# Changing an antibody Fv against a Salmonella beta strand repeat protein

The target is the autotransporter-associated beta strand repeat-containing protein of Salmonella enterica.

Target sequence, possibly a single domain: MVKSGDDVLTLSGANSYSGGSLISGGTLVATNVEALGTGDVTNNAVLELNTGGTFDNAISGSGQVVKSGDETLTLSGANSYTGGTLISG

Starting Fv, with heavy (H:) and light (L:) chains each numbered sequentially: VH: QVQLVQSGAEVKKPGASVKVSCKAFGYTFTDFGIHWVRQAPGQGLEWVGWINIRYGITNYAQKFQGRVTMTRDTSISTAYMELSRLRSDDTAVYYCARFGYGDEDQTIWGQGTMVTVSS VL: DIQMTQSPSSVSASVGDRVTIACRASESILFLLNWYQQRPGKAPQLLIYAANNLASGVPSRFSGSGSGTDFTLTINSLQPEDFATYYCQQDYNIPRTFGGGTKLEIK

All structures and shifts in binding described here are computed predictions, and none has been checked by experiment.

## Step 1. H:Tyr55His and H:Asp105Asn

With H:Tyr55His and H:Asp105Asn, the Fv is expected to be a stronger binder. In CDR-H2, the smaller histidine keeps tyrosine's hydrogen bond to target Glu48 and its contact with Val66, but no longer lies against the glutamate. In CDR-H3, H:Asn105 grazes target Asp7, whereas the aspartate had no lasting contact. Removing a negative charge near this acidic loop may help, though neither change is tested alone. This variant becomes the parent sequence.

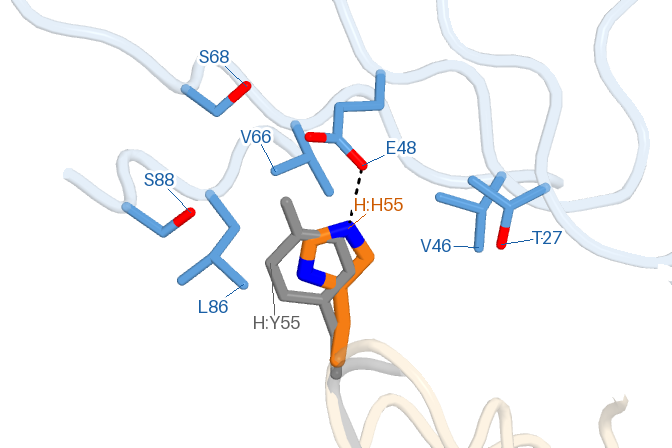
H:Tyr55His near target Glu48 and Val66, with the old side chain gray, the new one orange and target residues blue. The close-ups each come from a single predicted structure, whose polar contacts are dashed; the text counts only contacts that most of the models share.

## Step 2. H:Arg54Tyr and H:His55Asn

Combining H:Arg54Tyr with H:His55Asn makes binding far less likely, by the model. Tyrosine covers target Val8, Thr27 and Val29 and hydrogen-bonds to Glu48, but cannot replace arginine's salt bridge. Asparagine gives up histidine's hydrogen bond to the same glutamate and only skims Val66. Poorer pairing with Glu48 is a plausible cause, and the parent sequence stays.

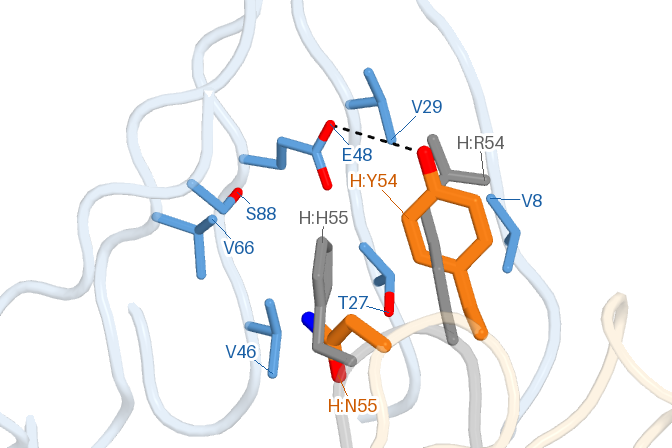
H:Arg54Tyr and H:His55Asn beside target Val8, Thr27, Glu48 and Val66.

## Step 3. H:His35Tyr, L:Asp91Thr and L:Ile94His

The changes H:His35Tyr, L:Asp91Thr and L:Ile94His are expected to give a weaker binder. H:Tyr35 keeps the hydrogen bond to target Asp6 and now presses against it, while L:Thr91 preserves a backbone hydrogen bond to Ser24. L:His94 trades contact with target Ser62 for a hydrogen bond to the Asn44 backbone. H:Trp50 loses target Gly26, so crowding around Asp6 may outweigh the new bond. All three changes are dropped.

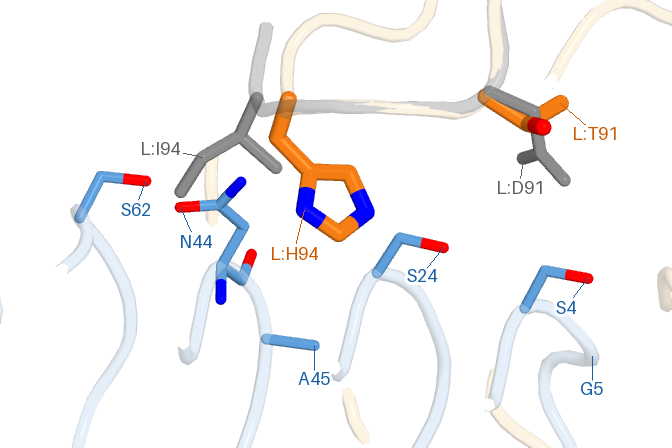
L:Ile94His and L:Asp91Thr with target Ser24, Asn44 and Ser62.

## Step 4. H:His35Ala and H:Trp50Lys

After H:His35Ala and H:Trp50Lys, the Fv is about as likely to bind as before, by the model. Alanine forfeits the hydrogen bond to target Asp6, and lysine loses tryptophan's contacts with Gly26 and Val46. Meanwhile H:Phe99 and H:Asn105 settle against target Asp6 and Asp7, respectively, which may compensate. Neither original side chain appears indispensable, but the parent sequence is retained.

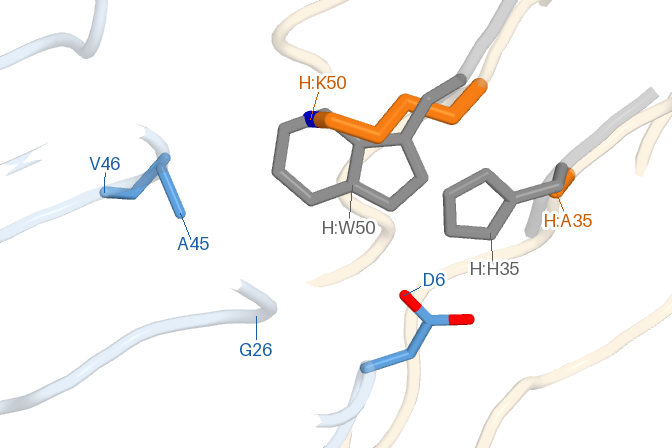
H:Trp50Lys and H:His35Ala near target Asp6, Gly26 and Val46.

## Step 5. H:Phe32Tyr and L:Asp91His

The variant carrying H:Phe32Tyr and L:Asp91His is expected to be a weaker binder and is set aside. Tyrosine rests against target Asp6 and Asp7 as phenylalanine does, and L:His91 retains the backbone hydrogen bond to Ser24. Only the contact between H:Tyr101 and target Gly5 disappears, so the contacts explain little of the decline.

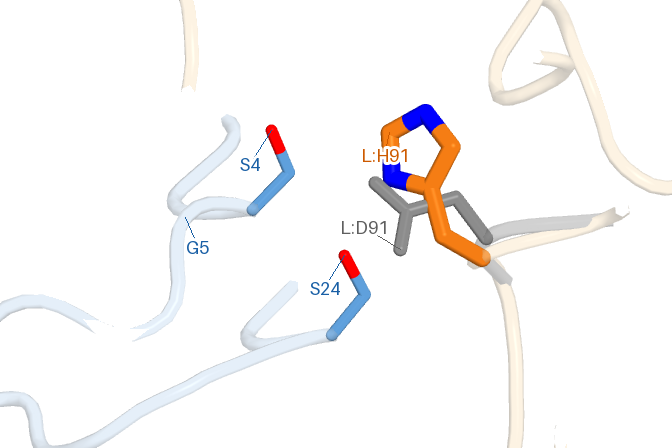
L:Asp91His beside target Ser4, Gly5 and Ser24.

## Step 6. H:Gly33Ser and H:Gly102Ser

Introducing H:Gly33Ser and H:Gly102Ser makes the Fv more likely to bind, by the model. In CDR-H1, H:Ser33 keeps the main-chain hydrogen bond with target Asp6 and adds close contact with that residue, as does H:Phe99. H:Trp50 shifts from target Gly26 to Gly25. H:Ser102, like the glycine before it, has no persistent target partner. A snugger fit around Asp6 or less flexible loops could account for the gain. Both serines enter the parent sequence.

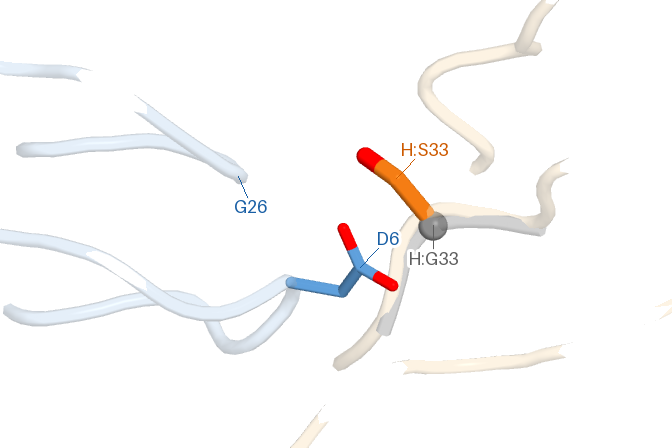
H:Gly33Ser with target Asp6 and Gly26.

## Step 7. H:Ala97Val and L:Ile94Phe

Together, H:Ala97Val and L:Ile94Phe leave the expected binding strength about the same. H:Val97 remains at the fringe of target Asp6. In CDR-L3, phenylalanine lies against target Asn44 and Ala45, where isoleucine only brushed Asn44 and Ser62. H:Trp50 gains a hydrogen bond to target Asp6 but leaves Gly25 and Ala45, so gains and losses may cancel. The parent sequence is unchanged.

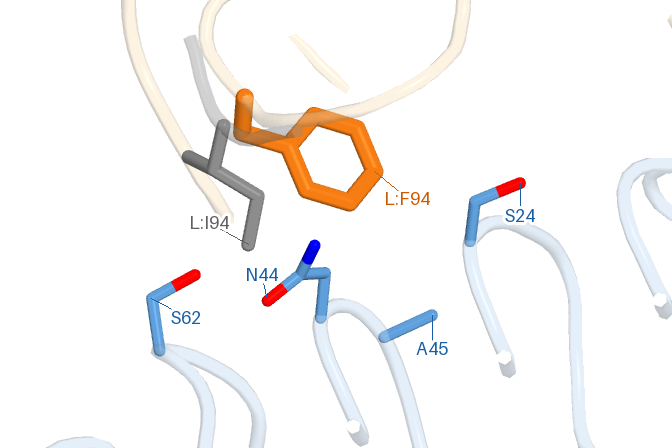
L:Ile94Phe near target Asn44, Ala45 and Ser62.

## Step 8. H:Thr107Asp and L:Arg96Tyr

With H:Thr107Asp and L:Arg96Tyr, a much weaker binder is expected. Tyrosine still hydrogen-bonds to the backbone of target Ser24, and neither residue at H:107 holds a target contact. Elsewhere, H:Trp50 and H:Phe99 lose their packing against target Gly25 and Asp6. Both changes make the Fv more negative, which could be costly when it faces an acidic loop. Neither is kept.

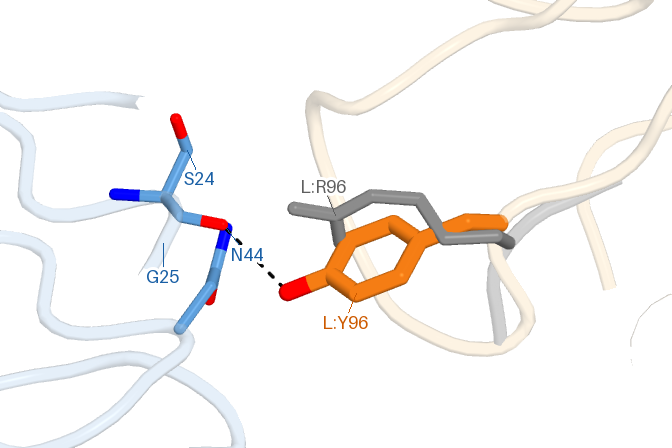
L:Arg96Tyr beside target Ser24, Gly25 and Asn44.

## Step 9. H:His55Lys and L:Ile94Tyr

The pair H:His55Lys and L:Ile94Tyr lowers the modelled likelihood of binding. Lysine forms a salt bridge with target Glu48 and a hydrogen bond to Ser88, but abandons Val66. L:Tyr94 meets target Asn44 and Ala45, while H:Trp50 loses Gly25 and Ala45. With H:Arg54 already paired to Glu48, another positive charge may not repay the lost nonpolar contact. The parent sequence stands.

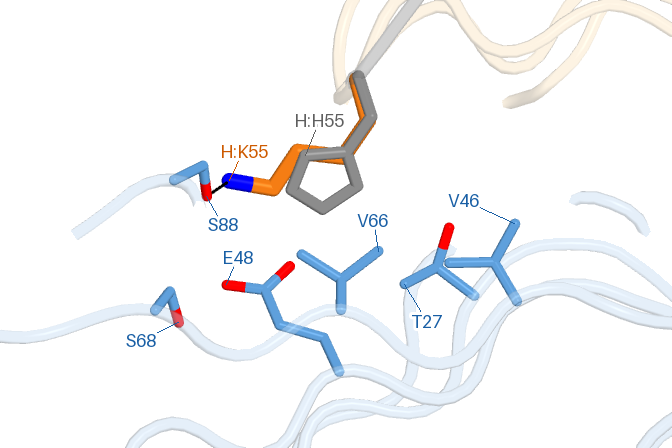
H:His55Lys with target Glu48, Val66 and Ser88.

## Step 10. H:Arg54Val and L:Arg96His

An Fv bearing H:Arg54Val and L:Arg96His is less likely to bind, by the model. The short valine loses the salt bridge to target Glu48 along with the contacts to Val8 and Thr27. Histidine only grazes target Ser24, whose backbone the arginine hydrogen-bonded. Lost reach and lost charge probably matter, though the two positions cannot be separated here. Both arginines remain in the parent sequence.

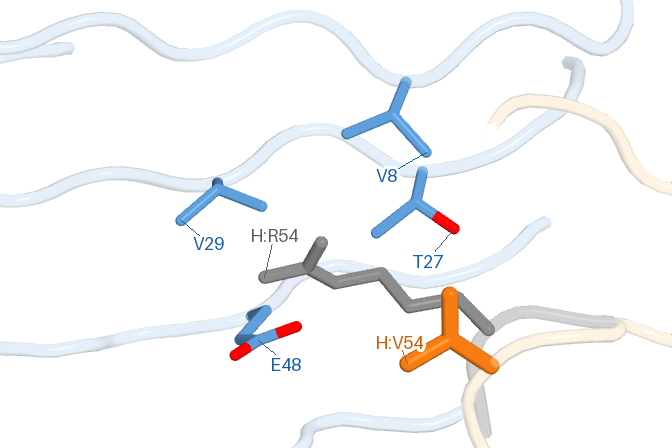
H:Arg54Val near target Val8, Thr27 and Glu48.

## Step 11. H:Asp31Asn, L:Asn93Ile and L:Ile94Phe

From H:Asp31Asn, L:Asn93Ile and L:Ile94Phe, a stronger binder is expected, and all three join the parent sequence. H:Asn31 keeps the main-chain hydrogen bond with target Val8 while shedding a negative charge near Asp6 and Asp7. L:Ile93 stays against target Asn44 but loses the hydrogen bond to Ser62, and L:Phe94 covers Ala45. H:Trp50 again exchanges target Gly25 and Ala45 for a bond to Asp6, against which H:Phe99 no longer packs. Since L:Ile94Phe brought no net gain in step 7, the other changes, or the combination, may be responsible.

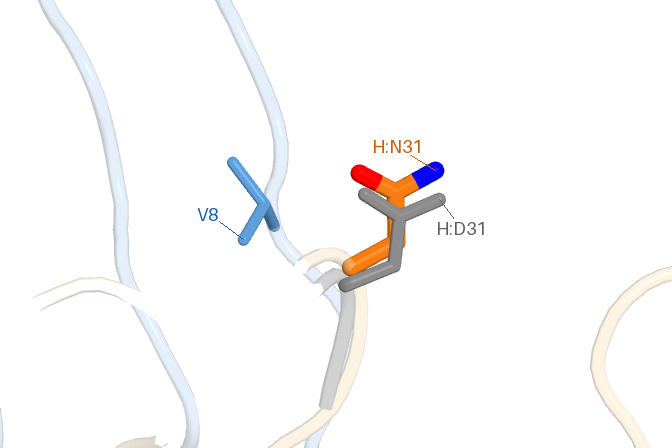
H:Asp31Asn beside target Val8.

## Step 12. H:Asn52Leu and H:Phe99Tyr

The changes H:Asn52Leu and H:Phe99Tyr leave the Fv far less likely to bind, by the model. Leucine touches target Thr27 and Val46 but cannot make asparagine's hydrogen bond to Thr27, and nearby H:Arg54 lifts away from Val8 and Thr27. H:Tyr99 retains the backbone bonds to target Asp6 and adds packing, while H:Ser33 gains hydrogen bonds there. These additions apparently fail to offset the disturbance in CDR-H2, and the variant is discarded.

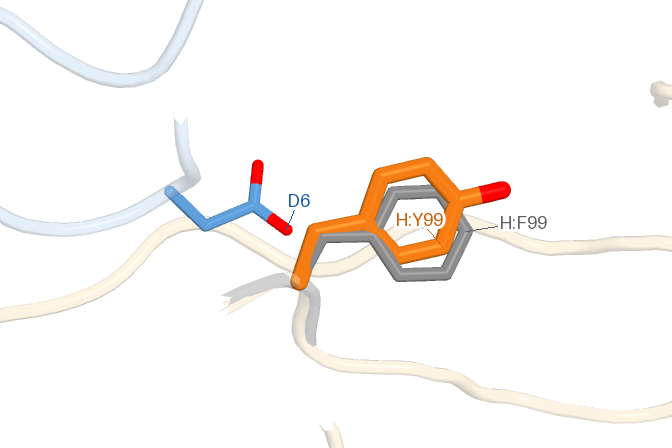
H:Phe99Tyr with target Asp6.

## Step 13. H:Asn31Gln and H:His35Arg

Making H:Asn31Gln and H:His35Arg is expected to weaken binding. Glutamine preserves the main-chain bond with target Val8, and arginine replaces histidine's hydrogen bond to Asp6 with a salt bridge. The light chain, however, loses contacts with target Val2, Ser24 and Ala45 while gaining others at Leu22 and Asn44. The long arginine may fit only by displacing its neighbours. The parent sequence is kept.

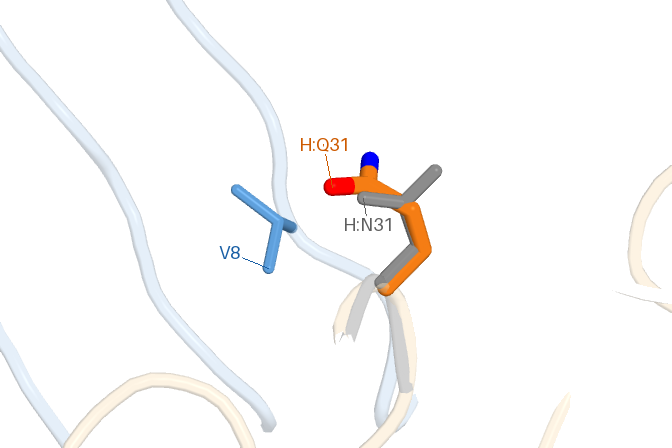
H:Asn31Gln near target Val8.

## Step 14. H:Tyr101Thr and L:Ile93Thr

With H:Tyr101Thr and L:Ile93Thr, binding becomes less likely, by the model. The CDR-H3 tyrosine lies across target Ser4 and Gly5, which threonine scarcely reaches. L:Thr93 maintains contact with target Asn44, so the missing ring is the more visible explanation. Neither change is carried forward.

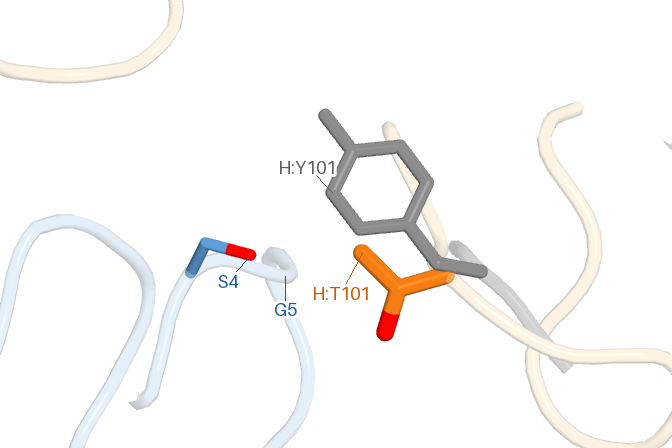
H:Tyr101Thr beside target Ser4 and Gly5.

## Step 15. H:Thr30Leu, H:Asn52Gln and L:Ile93Asn

The combination of H:Thr30Leu, H:Asn52Gln and L:Ile93Asn is expected to yield a weaker binder and is not adopted. H:Leu30, like threonine, only skims target Val8, and L:Asn93 restores the hydrogen bond to Ser62. H:Gln52 still bonds to target Thr27 but loses Val46, and H:Arg54 again comes away from Val8 and Thr27. The echo of step 12 suggests that size and shape matter at H:52, as well as polarity.

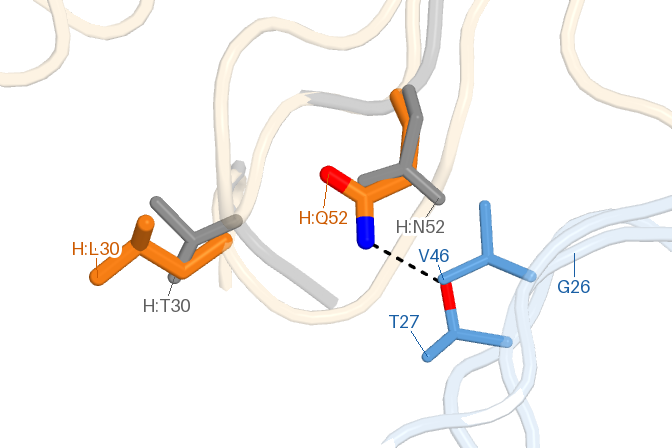
H:Asn52Gln and H:Thr30Leu with target Gly26, Thr27 and Val46.

## The resulting Fv

The best design is the parent sequence from step 11, which is expected to be a far stronger binder than the starting Fv and has a confidently predicted interface. It carries H:Asp31Asn, H:Gly33Ser, H:Tyr55His, H:Gly102Ser, H:Asp105Asn, L:Asn93Ile and L:Ile94Phe.

Final sequence: VH: QVQLVQSGAEVKKPGASVKVSCKAFGYTFTNFSIHWVRQAPGQGLEWVGWINIRHGITNYAQKFQGRVTMTRDTSISTAYMELSRLRSDDTAVYYCARFGYSDENQTIWGQGTMVTVSS VL: DIQMTQSPSSVSASVGDRVTIACRASESILFLLNWYQQRPGKAPQLLIYAANNLASGVPSRFSGSGSGTDFTLTINSLQPEDFATYYCQQDYIFPRTFGGGTKLEIK

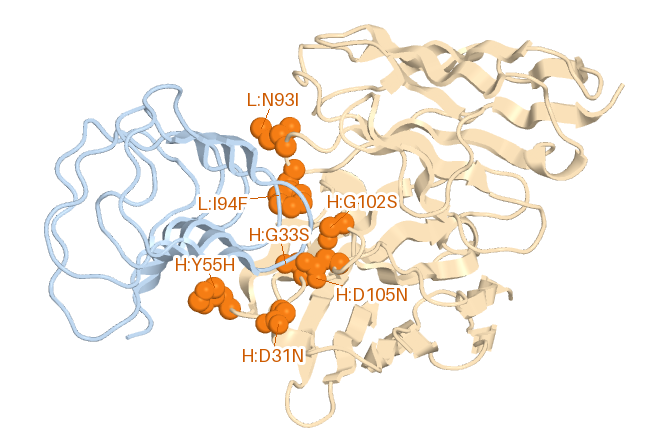
The whole final complex, with the target pale blue, the binder pale orange and side chains that differ from the start as orange spheres.

## What the target asks of a binder

Because every step combines changes, the preferences of single positions are inferences. Along target Ser4 to Val8, the predictions favor main-chain hydrogen bonds from H:31, H:33 and H:99, with a small serine at H:33 and an aromatic ring at H:101. Neutral asparagines at H:31 and H:105 appear to suit this acidic stretch better than aspartates.

On the target strands bearing Thr27, Val46, Glu48 and Val66, they favor a compact, polar H:Asn52, a long, positive H:Arg54 and an H:His55 that combines hydrogen bonding with nonpolar contact. In CDR-L3, they favor L:Arg96 at the backbone of target Ser24 and accept hydrophobic residues at L:93 and L:94 beside Asn44 and Ala45.

The predictions argue against making the Fv more negative, replacing either of these arginines, or putting larger residues at H:35 or H:52. An added hydrogen bond or salt bridge is no assurance of a predicted gain, especially when neighbouring contacts are lost along with it.